Nanobody design against a Puniceicoccales stress responsive alpha-beta barrel domain protein

The starting design is a 118-residue nanobody (VHH) that sits against a helical stretch of its target, a stress responsive alpha-beta barrel domain protein from Puniceicoccales. All structures and outcomes here come from computational prediction, and none has been confirmed by experiment.

Target sequence: MLVHTVLFWLNKDVDGPGQTDFRIALESLKSIETAEAVYIGVPAPTEERPVVDTSYDFALTCIFKSIADHDAYQDHPIHHQFLAENKEKFKRVKVFDAQ

Starting nanobody sequence: EVQLQESGGGLVQAGGSLRLSCAASGSTSSIKIMGWYRQAPGKQREVVAVITRRGTPNYVDSVKGRFTISRDNAKNTVYLQMNSLKPEDTAVYYCNVLLDSPLYEFEWGKGTLVTVSS

Predicted structure:
């Protein structure tokens, strides 16, 4: 089981409609069948603590049965389109892959 | 820098076939993935198919079984064989490459028009 977590910081020039479009683009990744689960979120209103980082705009968490399924997800046309259409919105991206 | 030159578009009757080609030149060793997109009148541009450096093809559902993407790495050329064409396939088709860089850099062709008449 591979847990693939991506945190996105968007450029400041991405306005409200642009953030909505980005959420929709992330939702399109759910159509990629090699992922067991795809979760999309924003910083949650849990108790503020020094170790809690709420500076990101969106979080994407994908669950894969294997690294091979992750690699198939990365090569999928929908994932390619997501990057092609949205990479200019990224200020910063961090990826955490755990198993 | 990578430059892309598309060819093979045209007018075809429904049920017919076309083969698109896209030749890449310049810094082609940096190309990671090659692909085809299309944009129908009044619609957003959408991915059709992509192919990895190793030749692994992937398709969107709407073209599976009808379209075949292939790649000649020696010529840095990607092909799209389009069979059983439908009027819904009418669009400007764009070649695209994803460069092997930390910034996910893309290069696009100018497009080639495919018109499928009923």
């Amino acid at each position: 089981m591979l847990v693939h977590t991506v945190l996105f910081w968007l450029n400041k020039d991405v306005d409200g409609p642009g953030q909505t479009d980005f959420r929709i683009a992330l939702e399109s990744l759910k159509s990629i069948e090699t992922a067991e689960a795809v979760y999309i979120g924003v910083p949650a209103p849990t108790e503020e603590r020094p170790v809690v980082d709420t500076s990101y705009d969106f979080a994407l968490t994908c669950i894969f049965k294997s690294i091979a399924d992750h690699d198939a997800y990365q090569d999928h046309p929908i994932h390619h389109q997501f990057l092609a259409e949205n990479k200019e919105k990224f200020k910063r991206v961090k990826v955490f892959d755990a198993q | 820098e990578v430059q892309l030159q598309e060819s093979g578009g045209g007018l075809v009757q429904a049920g017919g076939s076309l083969r698109l080609s896209c030749a890449a030149s310049g810094s082609t060793s940096s190309i990671k993935i090659m692909g085809w997109y299309r944009q129908a009148p009044g619609k957003q541009r959408e991915v059709v198919a992509v192919i990895t450096r190793r030749g692994t093809p992937n398709y969107v559902d709407s073209v599976k079984g009808r379209f075949t993407i292939s790649r000649d790495n020696a010529k840095n050329t990607v092909y799209l064989q389009m069979n059983s064409l439908k009027p819904e396939d009418t669009a400007v088709y764009y070649c695209n490459v994803l460069l092997d860089s930390p910034l996910y850099e893309f290069e696009w062709g100018k497009g080639t028009l495919v018109t499928v008449s009923s």

Numbering is sequential along each chain and follows no antibody scheme. Target H80 lies at the centre of the site, contacted by nanobody I33, Y37, V50, L98 and F106. On one side, CDR2 meets target D75 and P77, while framework V47 meets P77 and Q81. On the other, CDR3 residues Y104 and F106 together cover target L83, A84 and K87.

Each round mutates the nanobody and compares the result with the reference, meaning the best design so far.

Round 1. F106L makes predicted binding much weaker. In the reference, this CDR3 phenylalanine lies against target H80, L83 and A84, whereas the leucine variant has no reliable pose. Leucine is also hydrophobic, but it probably cannot cover this helical surface as a broad, flat ring does.

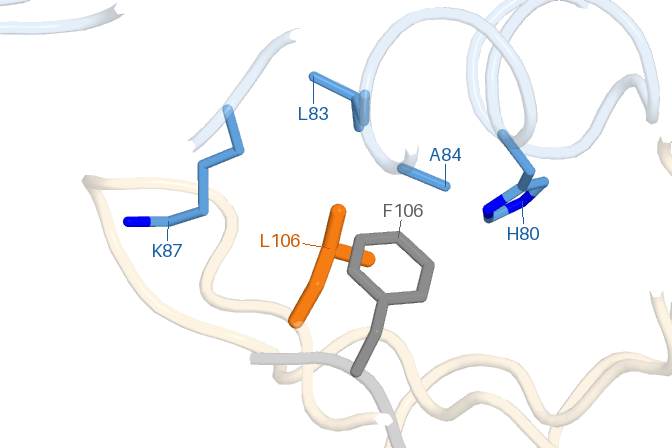
F106L beside target H80, L83, A84 and K87, with the old side chain in gray, the new one in orange and target residues in blue. Here and below, any dashes link polar atoms that lie close in one sampled model; only those that persist from model to model count as bonds in the text.

Round 2. With N58V, the modelled interface deteriorates. N58, in CDR2, hydrogen bonds to the backbone of target D75 and rests on P77. Valine's side chain cannot make that bond, which may be why the variant is not placed with confidence.

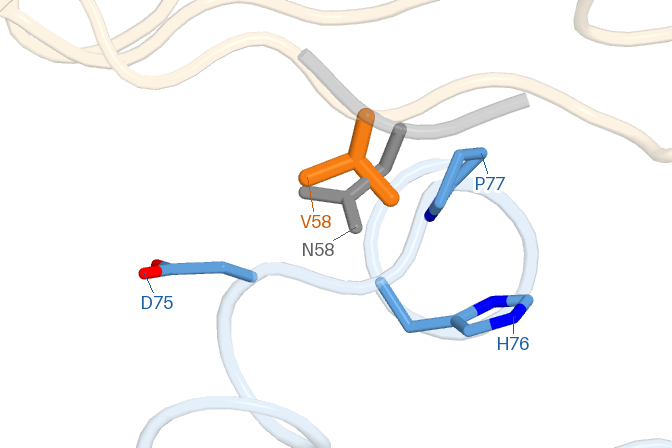
N58V with target D75, H76 and P77.

Round 3. V50F is predicted to be very harmful. The small CDR2 valine fits against target P77 and H80, and no dependable pose emerges with phenylalanine. The ring is likely too large for the space.

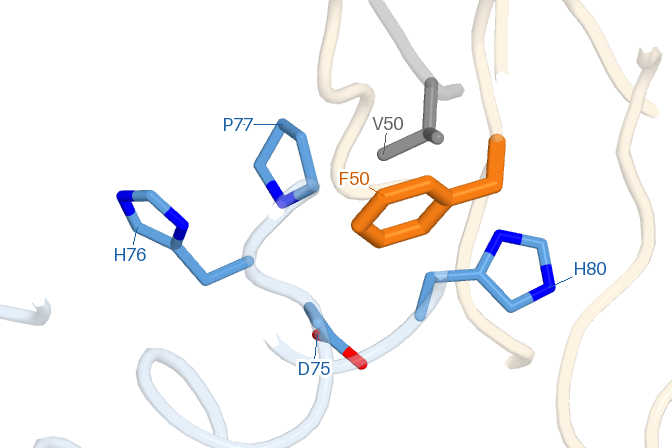
V50F near target D75, H76, P77 and H80.

Round 4. V50I is predicted to be harmless but brings no gain, so valine stays. Isoleucine contacts the same target residues, P77 and H80. There seems to be room for one more carbon on a branched, nonpolar side chain.

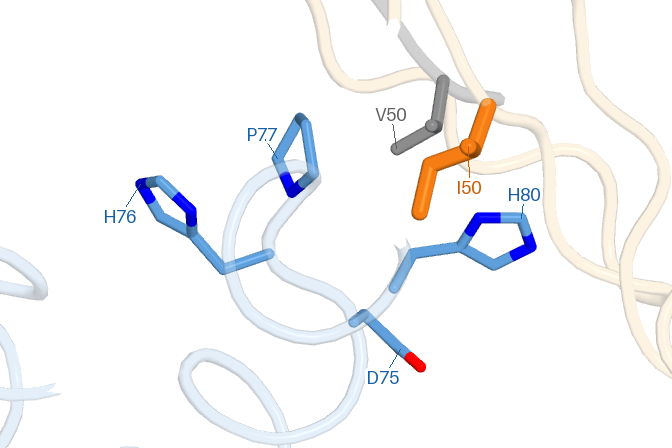
V50I near target D75, H76, P77 and H80.

Round 5. I33T leaves predicted binding about the same and is not carried forward. Threonine at this CDR1 position still contacts target H80, although nanobody L98 stops doing so. Neither isoleucine's extra bulk nor the L98 contact appears essential.

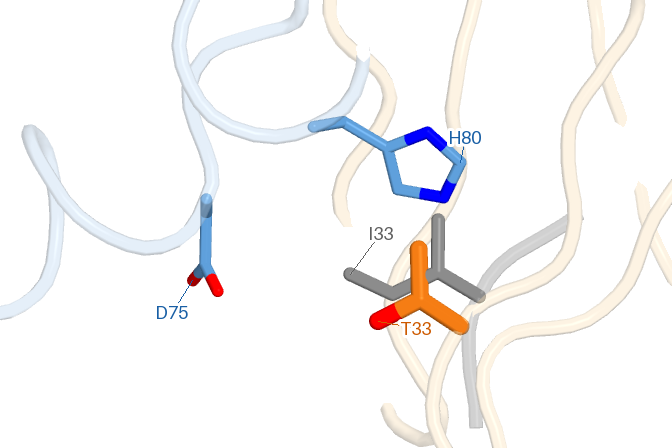
I33T alongside target D75 and H80.

Round 6. F106S is far inferior by the score. Serine offers almost no nonpolar surface to replace the ring on target H80, L83 and A84, and the pose becomes uncertain. As with leucine, loss of the ring is the likely cause.

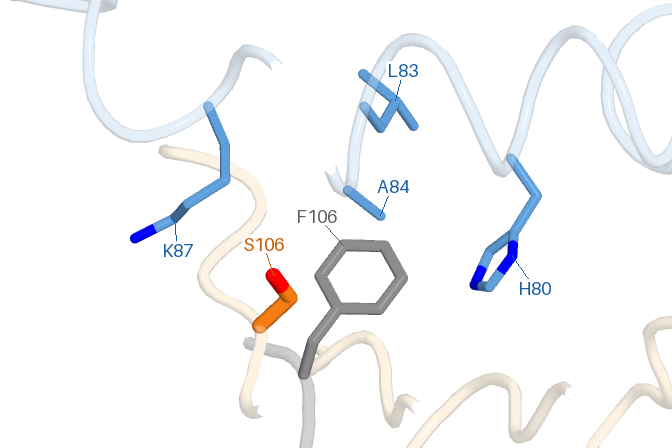
F106S with target H80, L83, A84 and K87.

Round 7. Predicted binding is much weaker with N58D, and no reliable pose is found. Aspartate has nearly the shape of asparagine but lacks the amide NH2 that can donate a hydrogen bond to the target D75 backbone. It would also bring a negative charge near that acidic residue, a plausible extra penalty.

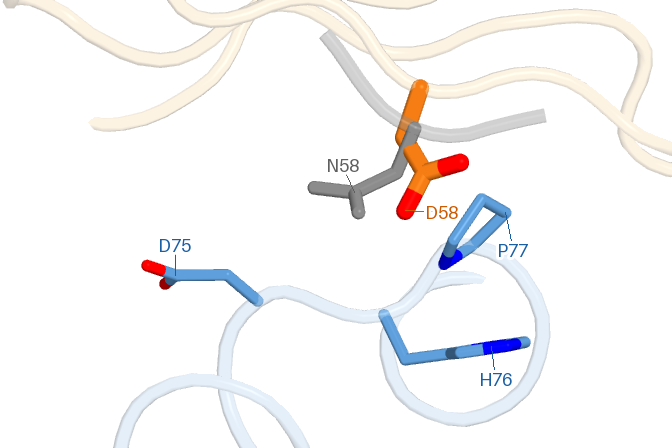
N58D beside target D75, H76 and P77.

Round 8. N58Y is predicted to be harmful. Tyrosine could in principle stack on target P77, but the variant has no well-defined pose. Its hydroxyl is probably too far out to replace the bond to the D75 backbone, so all three replacements suggest a need for the short, neutral amide.

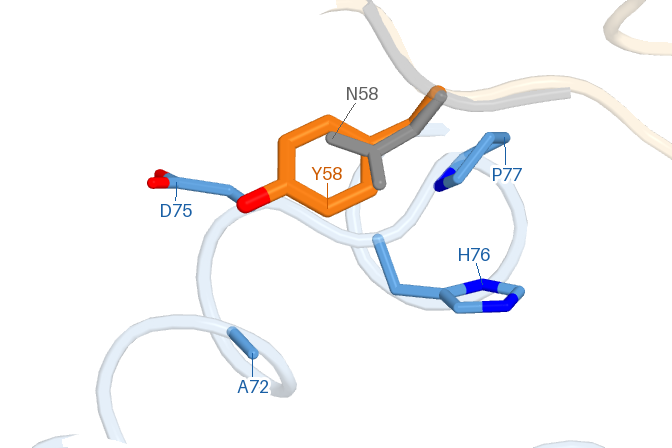
N58Y with target A72, D75, H76 and P77.

Round 9. The modelled interface deteriorates sharply with T52Y. The CDR2 threonine lies against target D75, while the tyrosine variant cannot be placed reliably. A large ring may crowd this edge of the site.

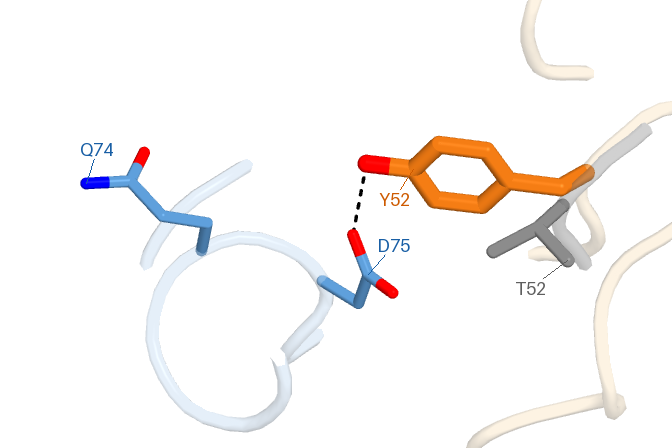
T52Y next to target Q74 and D75.

Round 10. S30R, T52S and Y59M together make predicted binding stronger, and the triple mutant becomes the reference. Position 30, in CDR1, has no consistent target contact before or after. In CDR2, S52 only grazes target D75, where threonine sat more firmly, and M59 brushes P77 just as tyrosine did. Elsewhere, nanobody F106 gains a contact with target K87. These small shifts do not clearly explain the gain, and no single mutation can be credited.

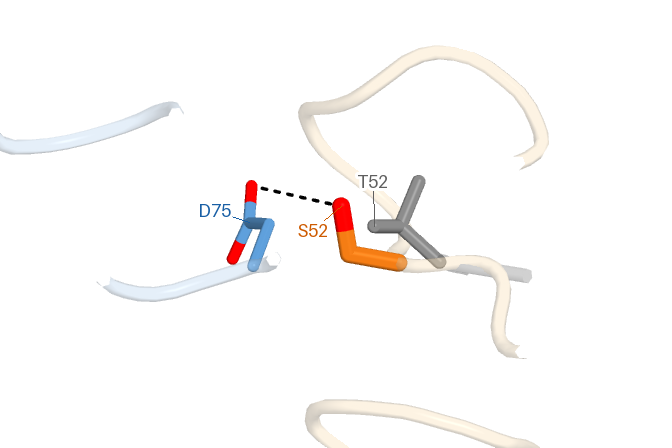
T52S, one of the three mutations, beside target D75.

Round 11. V50T is inferior by the score. Threonine keeps the contact with target H80 and adds a hydrogen bond to the D75 backbone, but loses the packing against P77. Because valine and threonine are similar in size, this suggests that nonpolar contact with the proline is worth more than the new bond.

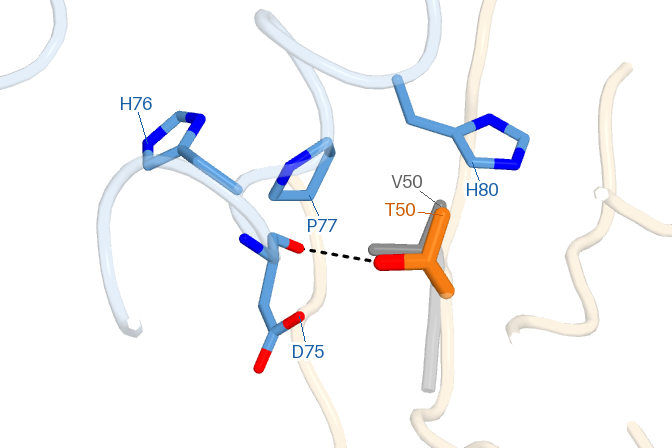
V50T with target D75, H76, P77 and H80.

Round 12. The modelled interface improves with I33M, which joins the reference. Isoleucine contacts only target H80, while the longer, more flexible methionine reaches D75 as well. Nanobody Y104 also gains a contact with target V93, and nanobody N96 loses a hydrogen bond it had been making to H80. Added reach is a plausible explanation, consistent with the shorter threonine bringing no gain.

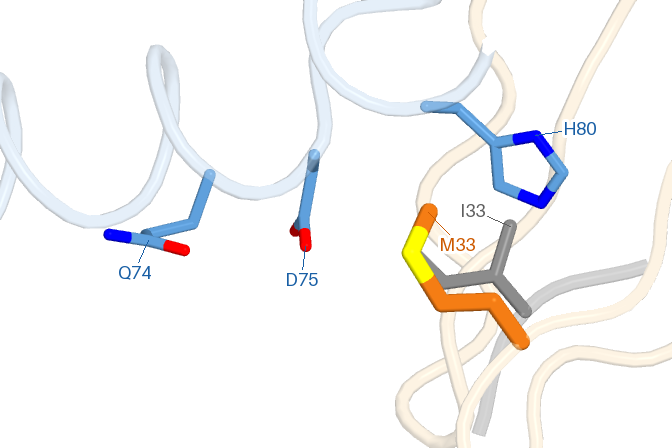
I33M near target Q74, D75 and H80.

Round 13. L103I weakens predicted binding. This CDR3 leucine lightly touches target K87, the loop residue F90 and the strand residues K91, R92 and V93. Isoleucine retains only the faint contact with K87. Branching closer to the backbone may keep it from the strand, and the light contacts may matter collectively.

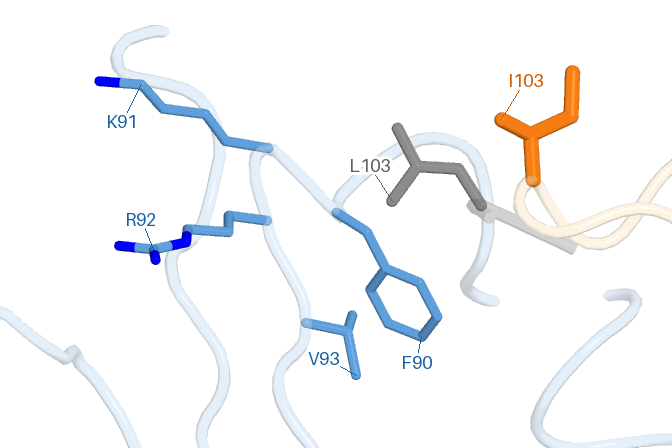
L103I with target F90, K91, R92 and V93.

Round 14. F106L, now made in the updated reference, is predicted to be very harmful. Here the phenylalanine covers target K87 as well as H80, L83 and A84, and the leucine variant again lacks a trustworthy pose. The gains elsewhere do not appear to reduce the need for the ring.

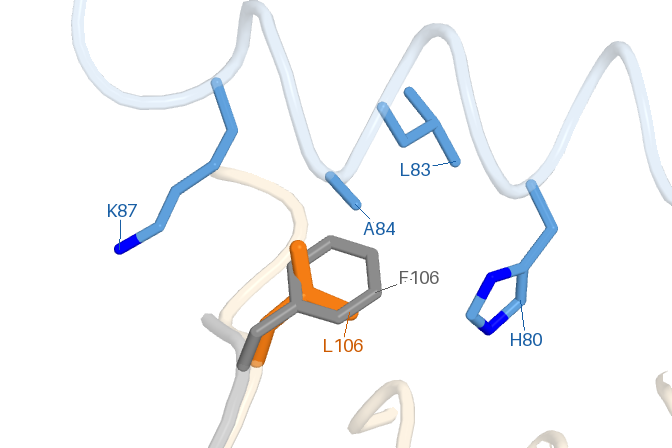
F106L beside target H80, L83, A84 and K87.

Round 15. E105D is predicted to be helpful and is adopted into the reference. The CDR3 glutamate has no lasting contact with the target, whereas aspartate forms a salt bridge with target K87. The charge is unchanged, so the shorter side chain probably holds its carboxylate in a better place to meet the lysine.

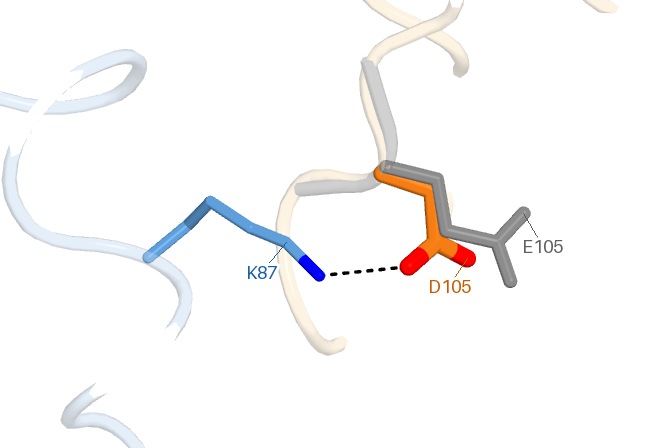
E105D next to target K87.

Round 16. With V50Y, predicted binding is much weaker. Valine's close fit to target P77 and H80 gives way to an uncertain pose. The result matches phenylalanine and supports the inference that an aromatic ring is too bulky here.

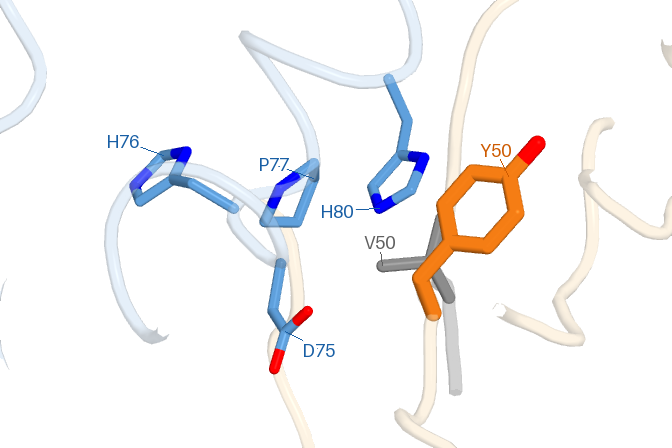
V50Y near target D75, H76, P77 and H80.

Round 17. F106R causes a large deterioration of the modelled interface, leaving no reliable pose. Arginine would put a flexible, charged side chain where the ring covers target H80, L83 and A84, close to the positive K87. Charge may contribute, but the feature shared with leucine and serine is the missing ring.

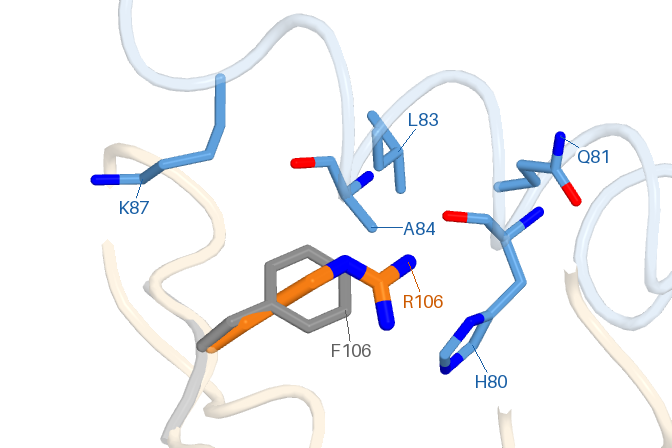
F106R laid onto the earlier design's pose, with target H80, Q81, L83, A84 and K87.

Round 18. L103K is inferior by the score. Like isoleucine, lysine only skims target K87 and gives up leucine's light contacts with F90 through V93. Its positive charge may suit the nearby target K87, K91 and R92 poorly, although the lost contacts could account for both results.

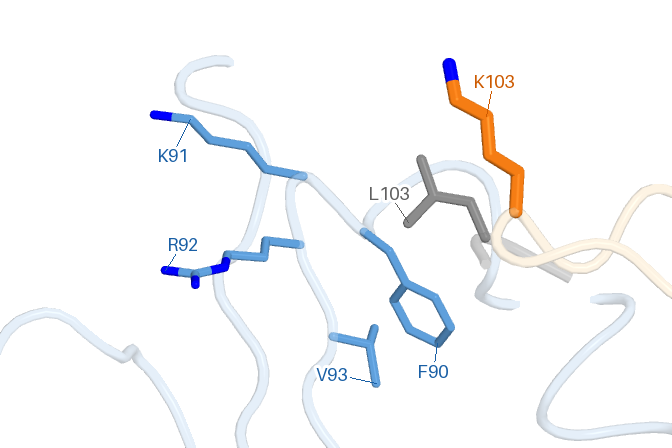
L103K with target F90, K91, R92 and V93.

The best design overall is the reference from round 15, which carries S30R, I33M, T52S, Y59M and E105D. Its predicted binding is much stronger than that of the starting design, with moderate confidence in the modelled interface.

Final nanobody sequence: EVQLQESGGGLVQAGGSLRLSCAASGSTSRIKMMGWYRQAPGKQREVVAVISRRGTPNMVDSVKGRFTISRDNAKNTVYLQMNSLKPEDTAVYYCNVLLDSPLYDFEWGKGTLVTVSS

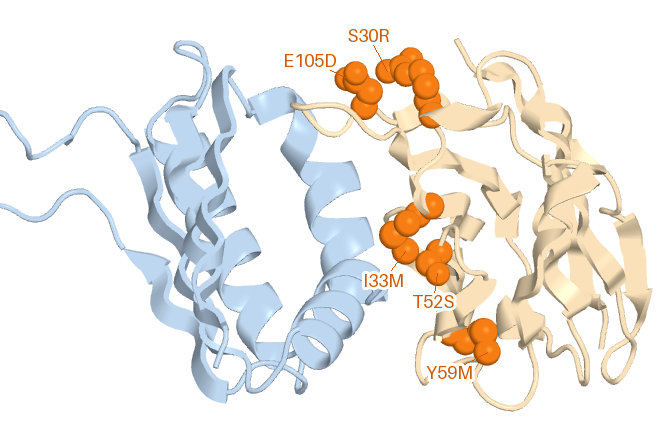
The whole final complex, with the target in pale blue, the nanobody in pale orange and side chains that differ from the start as orange spheres.

The predictions favor a binder that surrounds target H80 and covers the helical surface from D75 to K87. In the final model, nanobody M33, Y37, V50 and F106 all meet H80, with Y37 also hydrogen bonding to it. Framework V47 and V60 rest on target P77, and W108 on A84. Nanobody R54 forms a salt bridge with target D75, and Y104 covers target L83, F90 and V93. These framework residues, R54 and Y104 were never mutated, so their individual importance is untested.

At the tested nanobody positions, the predictions favor phenylalanine at 106 over the helix, valine or isoleucine at 50 against target P77, and asparagine at 58 to bond with the D75 backbone. They also favor methionine at 33 to span D75 and H80, leucine at 103 near the strand, and aspartate at 105 to pair with K87. Position 52 accommodates a small side chain, either threonine or serine. The changes to avoid, by the same predictions, are removing the ring at 106, placing a ring at 50 or 52, making 50 polar, giving up the amide at 58 (especially for an acid), and putting isoleucine or lysine at 103.